# Minibinder substitutions against a GRAM domain-containing protein

The target is a GRAM domain-containing protein from Weeksellaceae, possibly a single domain of it.

Target sequence: MENFHTQSGGLILGAIRMTSPLAQIVIREDSLIINHSLFFKLVFTSEDIIDIIPNYDFFEKGVVIKHNKSKYNSKIIFRTFKPDKLIEEIKKTGFF

Starting binder: VSEKEKKLLEKIFYFGMDIIIDIFADYIEKERKKGNKEVDKKQKAFEELITKADKDFEKFIESL

Predicted structure:
Amino acid sequence: MENFHTQSGGLILGAIRMTSPLAQIVIREDSLIINHSLFFKLVFTSEDIIDIIPNYDFFEKGVVIKHNKSKYNSKIIFRTFKPDKLIEEIKKTGFF
Amino acid sequence: VSEKEKKLLEKIFYFGMDIIIDIFADYIEKERKKGNKEVDKKQKAFEELITKADKDFEKFIESL
């Protein structure tokens, strides 16, 4: 059994906007993964992460994944109406 | 109402909310490119509407 959190939501990736529930975030103690139904996956370890912060801008509400993984787009927001709750769940896993 | 049914309702509701938000975001962008200054008032009204809908939906789910 793994201590982890997963939820569906949307995704903002650069200029691309994707609605809920097309994206899934999966957080474990050692990884944070964002899956999209159309074949791409963003994989992060704790070393890849600069910060995980809430964004309350109405059209981009969610959790911002600030990272230093140069092969990924710098603008990554996991869309949720409850950004603080998702951050809380991420902390519970021990990932960040 | 079961927890499984509540979660399905939440998925459907927030799917619709994201679609509506994205449609309106595109409308606002297009109107700003035309120089329409009244879009800020419309954006504020839309934000209030969506915020109320989210709060009302939470109350409805809690009542089940």
């Amino acid at each position: 059994m793994e201590n982890f959190h997963t939820q569906s939501g949307g995704l903002i990736l650069g200029a691309i906007r994707m609605t809920s529930p097309l994206a899934q975030i999966v957080i474990r103690e050692d990884s944070l993964i964002i899956n999209h139904s159309l074949f791409f996956k963003l994989v992060f370890t704790s070393e890849d992460i600069i910060d995980i912060i809430p964004n309350y801008d109405f059209f981009e509400k969610g959790v911002v994944i600030k990272h230093n993984k140069s092969k990924y787009n710098s603008k990554i927001i996991f869309r949720t109406f409850k950004p603080d709750k998702l951050i809380e769940e991420i902390k519970k896993t021990g990932f960040f | 109402v079961s927890e499984k049914e509540k979660k399905l309702l939440e998925k459907i509701f927030y799917f619709g909310m994201d679609i509506i938000i994205d449609i309106f975001a595109d409308y606002i962008e297009k109107e700003r490119k035309k120089g329409n200054k009244e879009v800020d008032k419309k954006q504020k009204a839309f934000e209030e509407l969506i915020t109320k809908a989210d709060k009302d939906f939470e109350k409805f789910i809690e009542s089940l």

All structures and effects described here are computed rather than measured, with each outcome judged from the predicted binding interface.

## Trial 1: D22N

D22N is predicted to bind far worse than the starting design, which remains the baseline. Asp22, on the binder's first helix, forms salt bridges with target Arg17 and Arg79. Asparagine has nearly the same shape but no charge, and the variant cannot be placed reliably on the target. This suggests that the negative charge is what matters here.

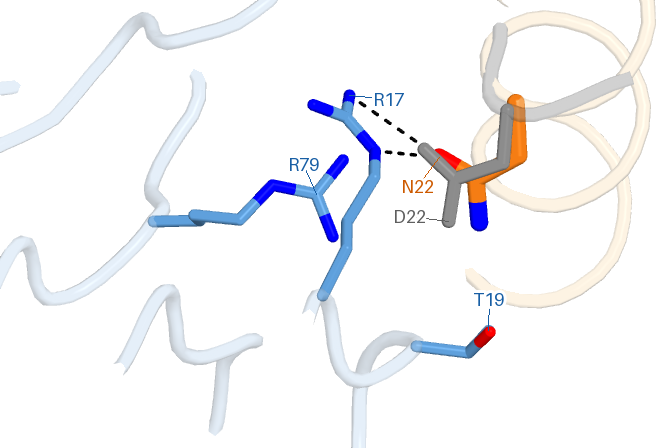
D22N near target Arg17, Thr19 and Arg79, with the old side chain in gray, the new one in orange and target residues in blue. Here and below, any dashes link polar atoms that lie close in one sampled model; a bond that most other predictions lack is treated as absent in the text.

## Trial 2: Y14L, D18S and I50K

Together, Y14L, D18S and I50K are expected to reduce affinity sharply and are dropped. In the baseline, binder Tyr14 rests on target Phe81, and binder Ile50, on the second helix, meets target Phe58 and Phe81. Binder Asp18 touches target Thr19, pairs with Arg79 and hydrogen-bonds to the Ser20 backbone. The variant has no dependable binding mode. Removing an acid, shrinking an aromatic residue or putting a charge against phenylalanines could each be responsible.

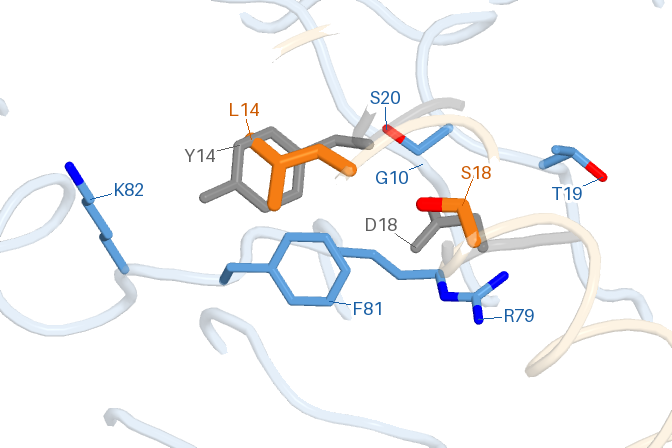
D18S and Y14L, with target Thr19, Ser20, Arg79 and Phe81.

## Trial 3: Q43H

Q43H underperforms in silico, so glutamine stays. Gln43, on the binder's second helix, lies against target Phe59. A rigid imidazole may fit there less well than a flexible amide, but the modelled complex is too uncertain to show what histidine does.

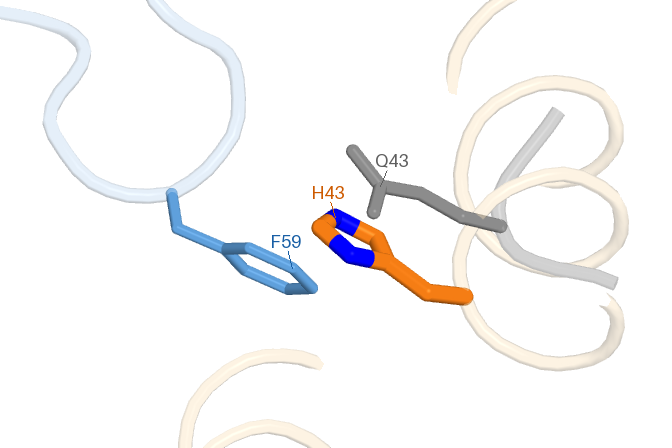
Q43H beside target Phe59.

## Trial 4: Y14V, A25E and E58N

The combination of Y14V, A25E and E58N is expected to hurt badly, and the baseline stands. Beforehand, binder Tyr14 contacts target Phe81, binder Ala25 contacts target Phe59, and binder Glu58 forms a salt bridge with target Lys82. Afterward, no trustworthy arrangement emerges. Losing the ring or the salt bridge is a plausible cost, as is an acid beside Phe59, but the trial cannot separate them.

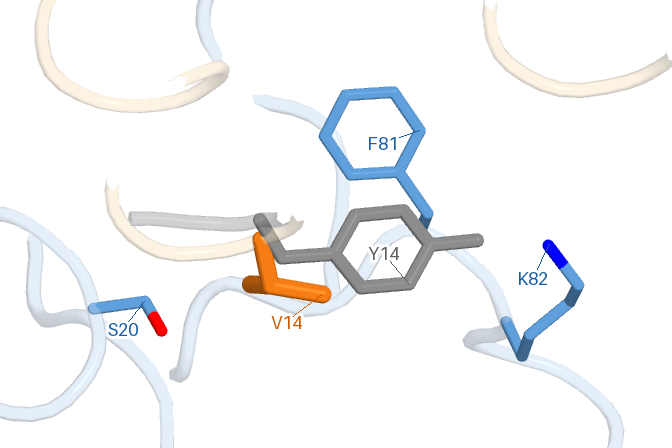
Y14V laid onto the earlier design's pose, with target Ser20, Phe81 and Lys82.

## Trial 5: D22L

With D22L, the design is predicted to bind much worse, and Asp22 is retained. Leucine cannot replace the salt bridges to target Arg17 and Arg79, and the binder's placement is again uncertain. A polar and a nonpolar replacement have both fared poorly, strengthening the inference that these arginines need an acidic partner.

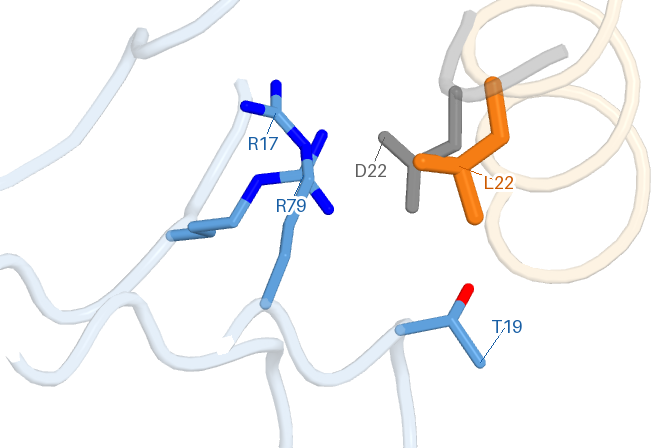
D22L with target Arg17, Thr19 and Arg79.

## Trial 6: F24M

F24M is predicted to bind about as well as the baseline and is not adopted. Binder Phe24 leans on target Phe59, whereas Met24 makes no consistent contact. Binder Ile28, a helical turn away, now reaches Phe59 and may offset the loss.

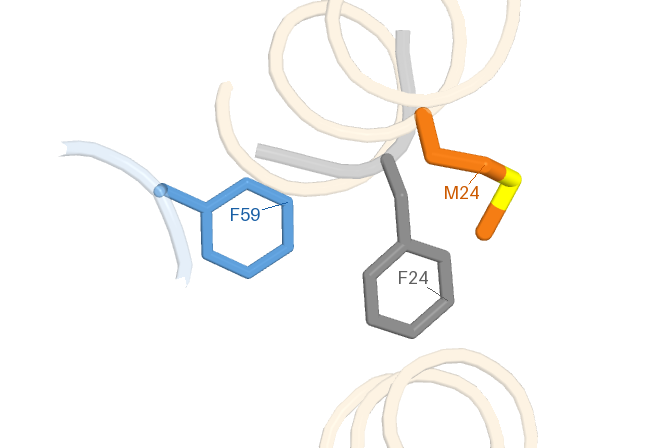
F24M beside target Phe59.

## Trial 7: E58D

E58D is expected to enhance affinity and enters the baseline. On the binder's second helix, Glu58 both lies against target Lys82 and forms a salt bridge with it; Asp58 keeps only the bridge. The contacts alone do not explain the gain, though a shorter side chain may give up less freedom when it pairs.

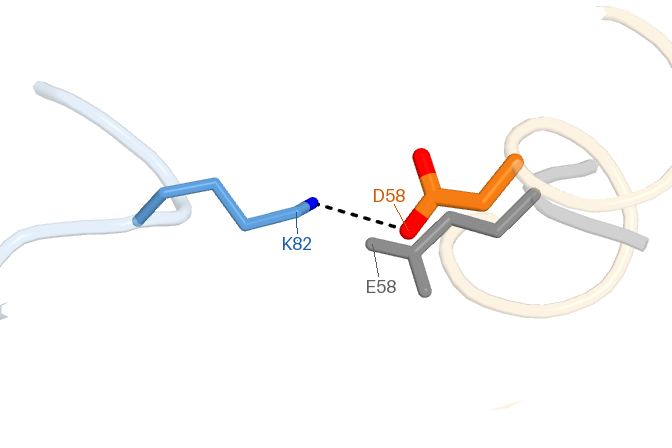
E58D beside target Lys82.

## Trial 8: A25R

A25R outperforms the baseline in silico and is carried forward. Binder Ala25 touches only target Phe59, while Arg25 keeps that contact and extends to target Arg17. This brings like charges close together, which is normally unfavorable. Arginines can stack, however, and the nearby binder Asp22 may soften the repulsion enough for the added packing to pay off.

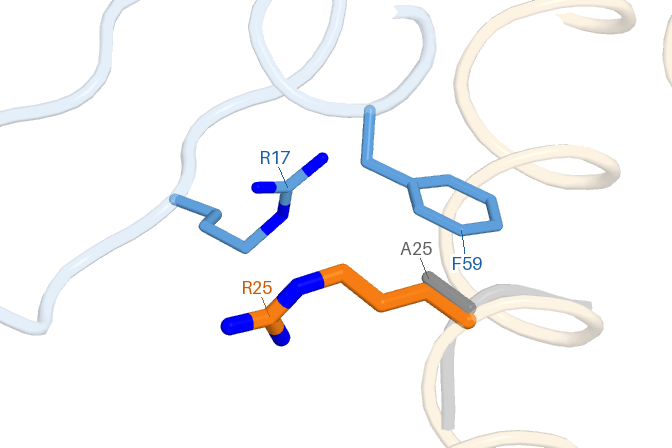
A25R with target Arg17 and Phe59.

## Trial 9: D18M

D18M is expected to reduce affinity greatly and is discarded. Methionine preserves the packing against target Thr19 and Arg79 and adds some against Ser20 and Phe81. It cannot form aspartate's salt bridge to Arg79, and the hydrogen bond to the Ser20 backbone also disappears. Extra nonpolar contact appears to be a poor trade for these polar interactions.

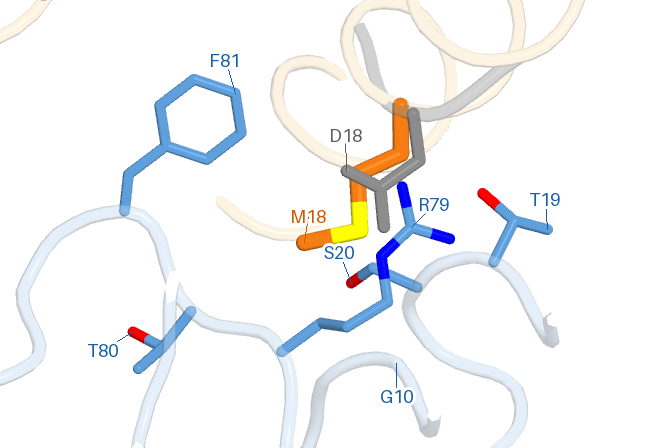
D18M among target Thr19, Ser20, Arg79 and Phe81.

## Trial 10: K11D

K11D is expected neither to help nor to hurt, so the baseline keeps Lys11. Both side chains sit against target Pro21 from the binder's first helix. Proline is uncharged, which may be why reversing the charge matters so little.

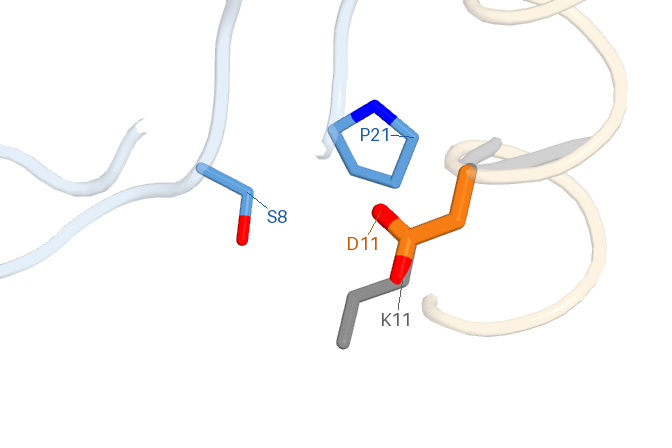
K11D with target Ser8 and Pro21.

## Trial 11: K11E

K11E performs on a par with the baseline in silico and is not kept. Glutamate contacts target Pro21 just as lysine does. Binder position 11 seems to accept either charge and either length of acid.

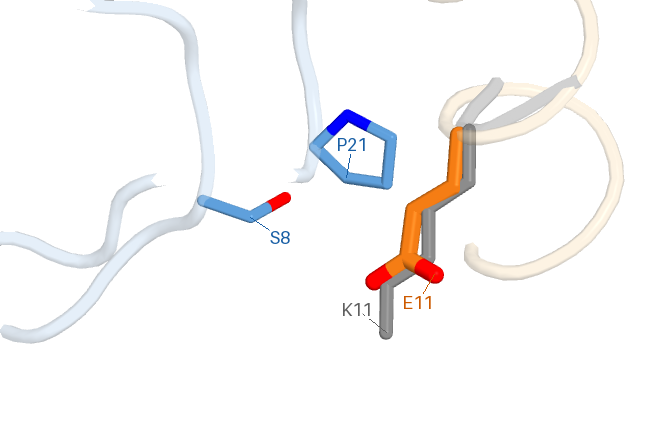
K11E with target Ser8 and Pro21.

## Trial 12: M17L, D18M and I23N

The variant carrying M17L, D18M and I23N is predicted to bind far worse and is set aside. Binder Leu17 keeps methionine's contact with target Phe81, and binder position 23 stays out of the interface. Met18 again lacks the polar bonds to target Ser20 and Arg79, while binder Ile50 loses touch with Phe81. D18M was similarly damaging alone, so it could account for the result without the other substitutions.

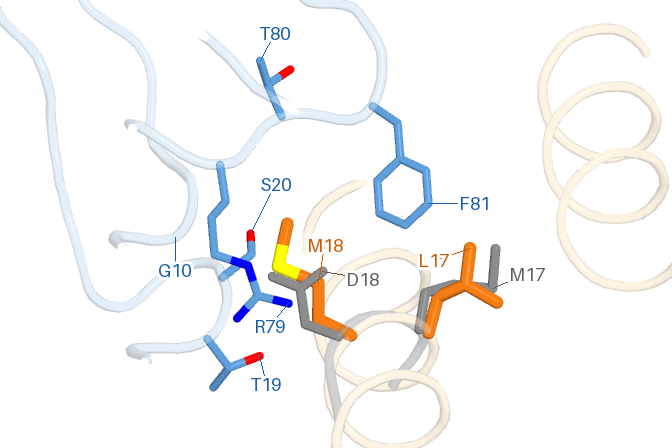
D18M and M17L, with target Thr19, Ser20, Arg79 and Phe81.

## Trial 13: K7Q, K11D and L49S

As a set, K7Q, K11D and L49S are expected to help, and all three join the baseline. Binder Gln7 grazes target Ser8, whereas Lys7 had no lasting contact. Binder Asp11 stays against target Pro21, and neither leucine nor serine at binder position 49 engages the target. Elsewhere, binder Ile28 gains contact with target Phe59. K11D was neutral alone, so the benefit probably involves the other substitutions or the combination, but these modest contact changes do not identify a cause.

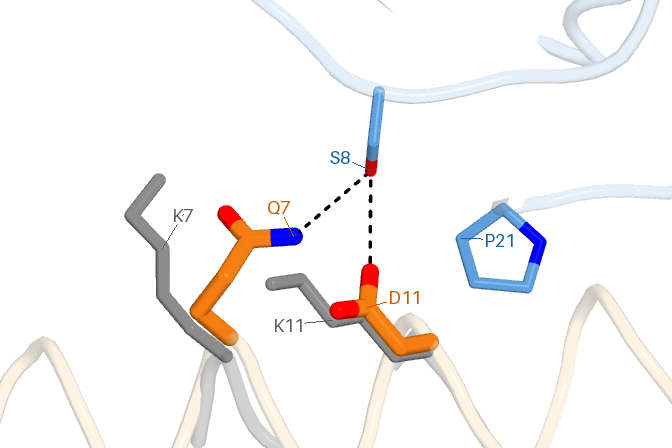
K11D and K7Q, with target Ser8 and Pro21.

## Trial 14: D11F

D11F underperforms the new baseline in silico, and Asp11 stays. Aspartate rests on target Pro21, but phenylalanine contacts target Ser8 instead. Lysine, aspartate and glutamate all keep the proline contact, so its loss, or a bulky ring's poor fit beside serine, may be the cost.

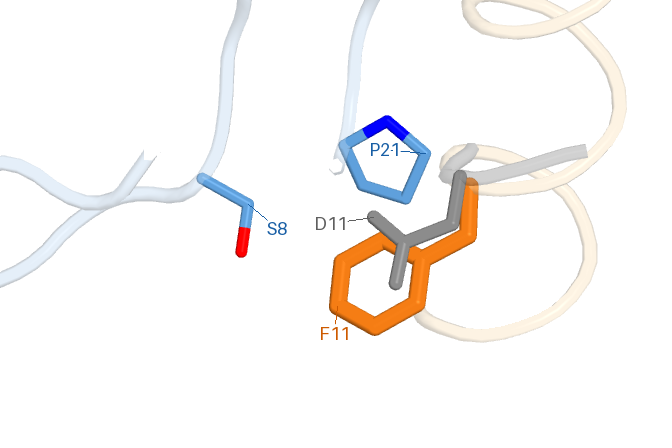
D11F with target Ser8 and Pro21.

## Trial 15: F15K

F15K is predicted to bind worse and is not carried forward. Binder Phe15 covers target Ser20 and Pro21, and lysine reaches the same residues. The difference probably lies in the quality of the contact: an aromatic face packs well against a proline ring, while a flexible, charged chain offers less.

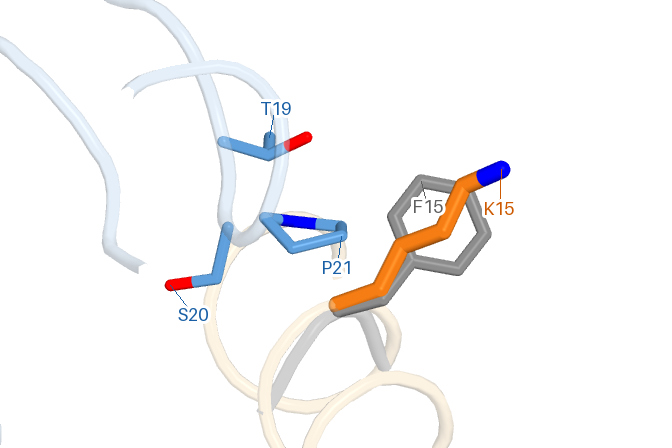
F15K with target Thr19, Ser20 and Pro21.

## Trial 16: R25A

The reversion R25A is expected to reduce affinity, so Arg25 remains. Alanine still touches target Phe59 but no longer reaches target Arg17. In agreement with trial 8, the long side chain's packing seems to be worth more than relief from the neighboring positive charge.

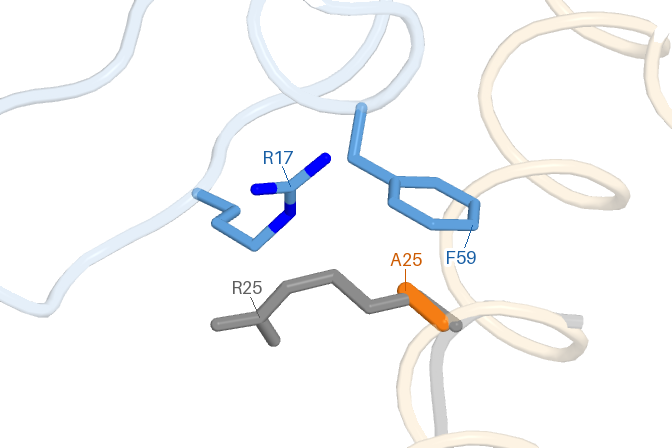
R25A with target Arg17 and Phe59.

## Trial 17: D18M

Tried on the current baseline, D18M is expected to hurt and is again left out. Here binder Asp18 hydrogen-bonds to both the side chain and the backbone of target Ser20, besides pairing with target Arg79. Methionine offers only packing, against target Thr19, Ser20, Arg79 and Phe81. The penalty is clear but smaller than in trial 9, perhaps cushioned by a new contact between binder Phe15 and Thr19.

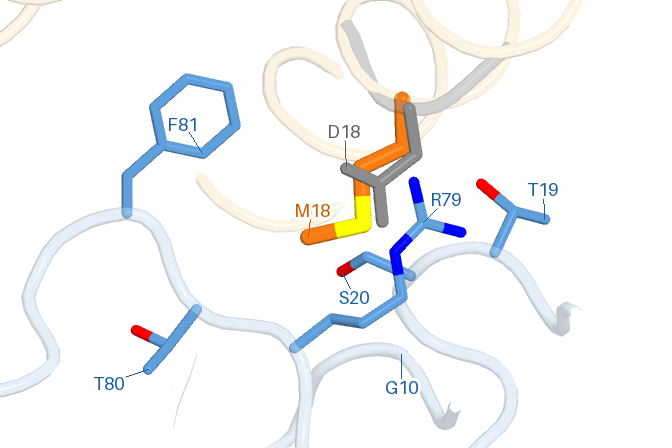
D18M among target Thr19, Ser20, Arg79 and Phe81.

## Trial 18: D11K, R25E and T51M

Combined, D11K, R25E and T51M underperform in silico, leaving the baseline unchanged. Binder Lys11 keeps the contact with target Pro21, and binder position 51 only brushes target Phe58 before and after. Binder Glu25 still meets target Phe59 and replaces the like-charge pairing with a salt bridge to target Arg17, but binder Ile28 loses its contact with Phe59. No single substitution can be blamed, yet the trial shows that a new salt bridge does not guarantee a better prediction.

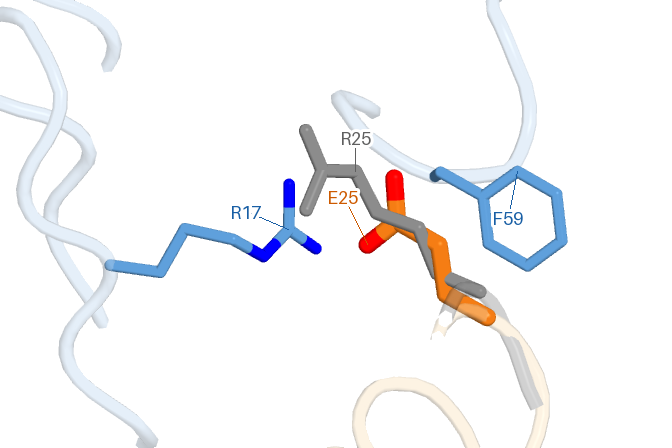
R25E with target Arg17 and Phe59.

## Trial 19: D54M

D54M is predicted to bind far worse and is rejected. Asp54, on the binder's second helix, lies against target Phe81 and pairs with target Lys82; methionine keeps only the Phe81 contact. Binder Tyr14 also loses a hydrogen bond to Lys82, and binder Asp11 and Ile28 part from target Pro21 and Phe59, respectively, although binder Asp18 now touches Phe81. These scattered changes suggest that the salt bridge helps hold the whole binder in position.

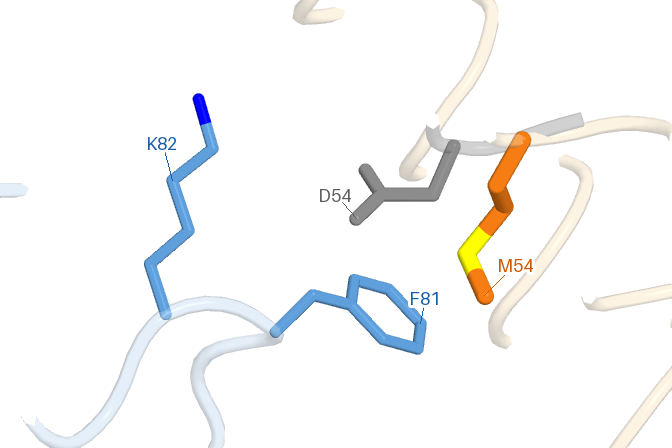
D54M with target Phe81 and Lys82.

## The final design

The best design is the baseline from trial 13, carrying K7Q, K11D, A25R, L49S and E58D. It is predicted to bind far better than the starting design, and its interface is modelled with confidence.

Final binder: VSEKEKQLLEDIFYFGMDIIIDIFRDYIEKERKKGNKEVDKKQKAFEESITKADKDFDKFIESL

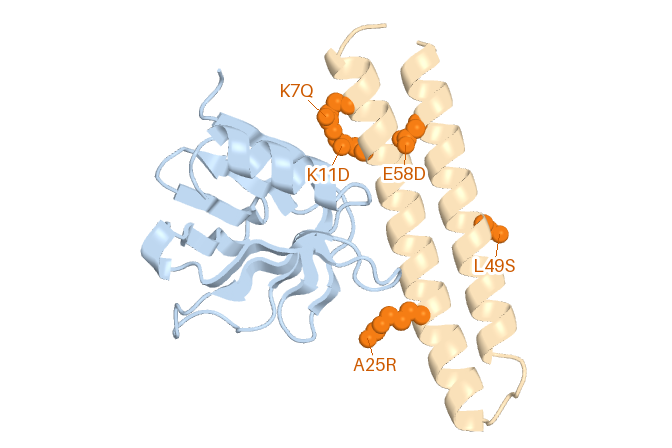
The final complex, with the target in pale blue, the binder in pale orange and side chains that differ from the start as orange spheres.

## What this target wants from a binder

Above all, the predictions favor acids facing the target's basic residues. Binder Asp22 pairs with target Arg17 and Arg79, binder Asp18 bonds to target Arg79 and Ser20, and binder Asp54 pairs with target Lys82. Binder position 58 also meets Lys82, where aspartate is preferred to glutamate.

Around these charges, the favored design covers the target's nonpolar loop residues. Binder Tyr14, Met17, Ile21 and Ile50 gather on target Phe81; binder Ile21, Phe24, Ile28 and Gln43 meet target Phe59; and binder Glu47 and Ile50 meet target Phe58. Most of these were not varied alone, although position 24 tolerates methionine. The predictions also favor phenylalanine at binder position 15, over target Pro21, and arginine at position 25, spanning target Phe59 and Arg17. Position 11 accepts either charge, while binder Gln7 and Ser49 are supported only as a set with Asp11.

The models argue against uncharged replacements at binder positions 18, 22 and 54, even where they add packing. They also disfavor phenylalanine at 11, lysine at 15, histidine at 43, and trimming Arg25 to alanine to remove an apparent charge clash.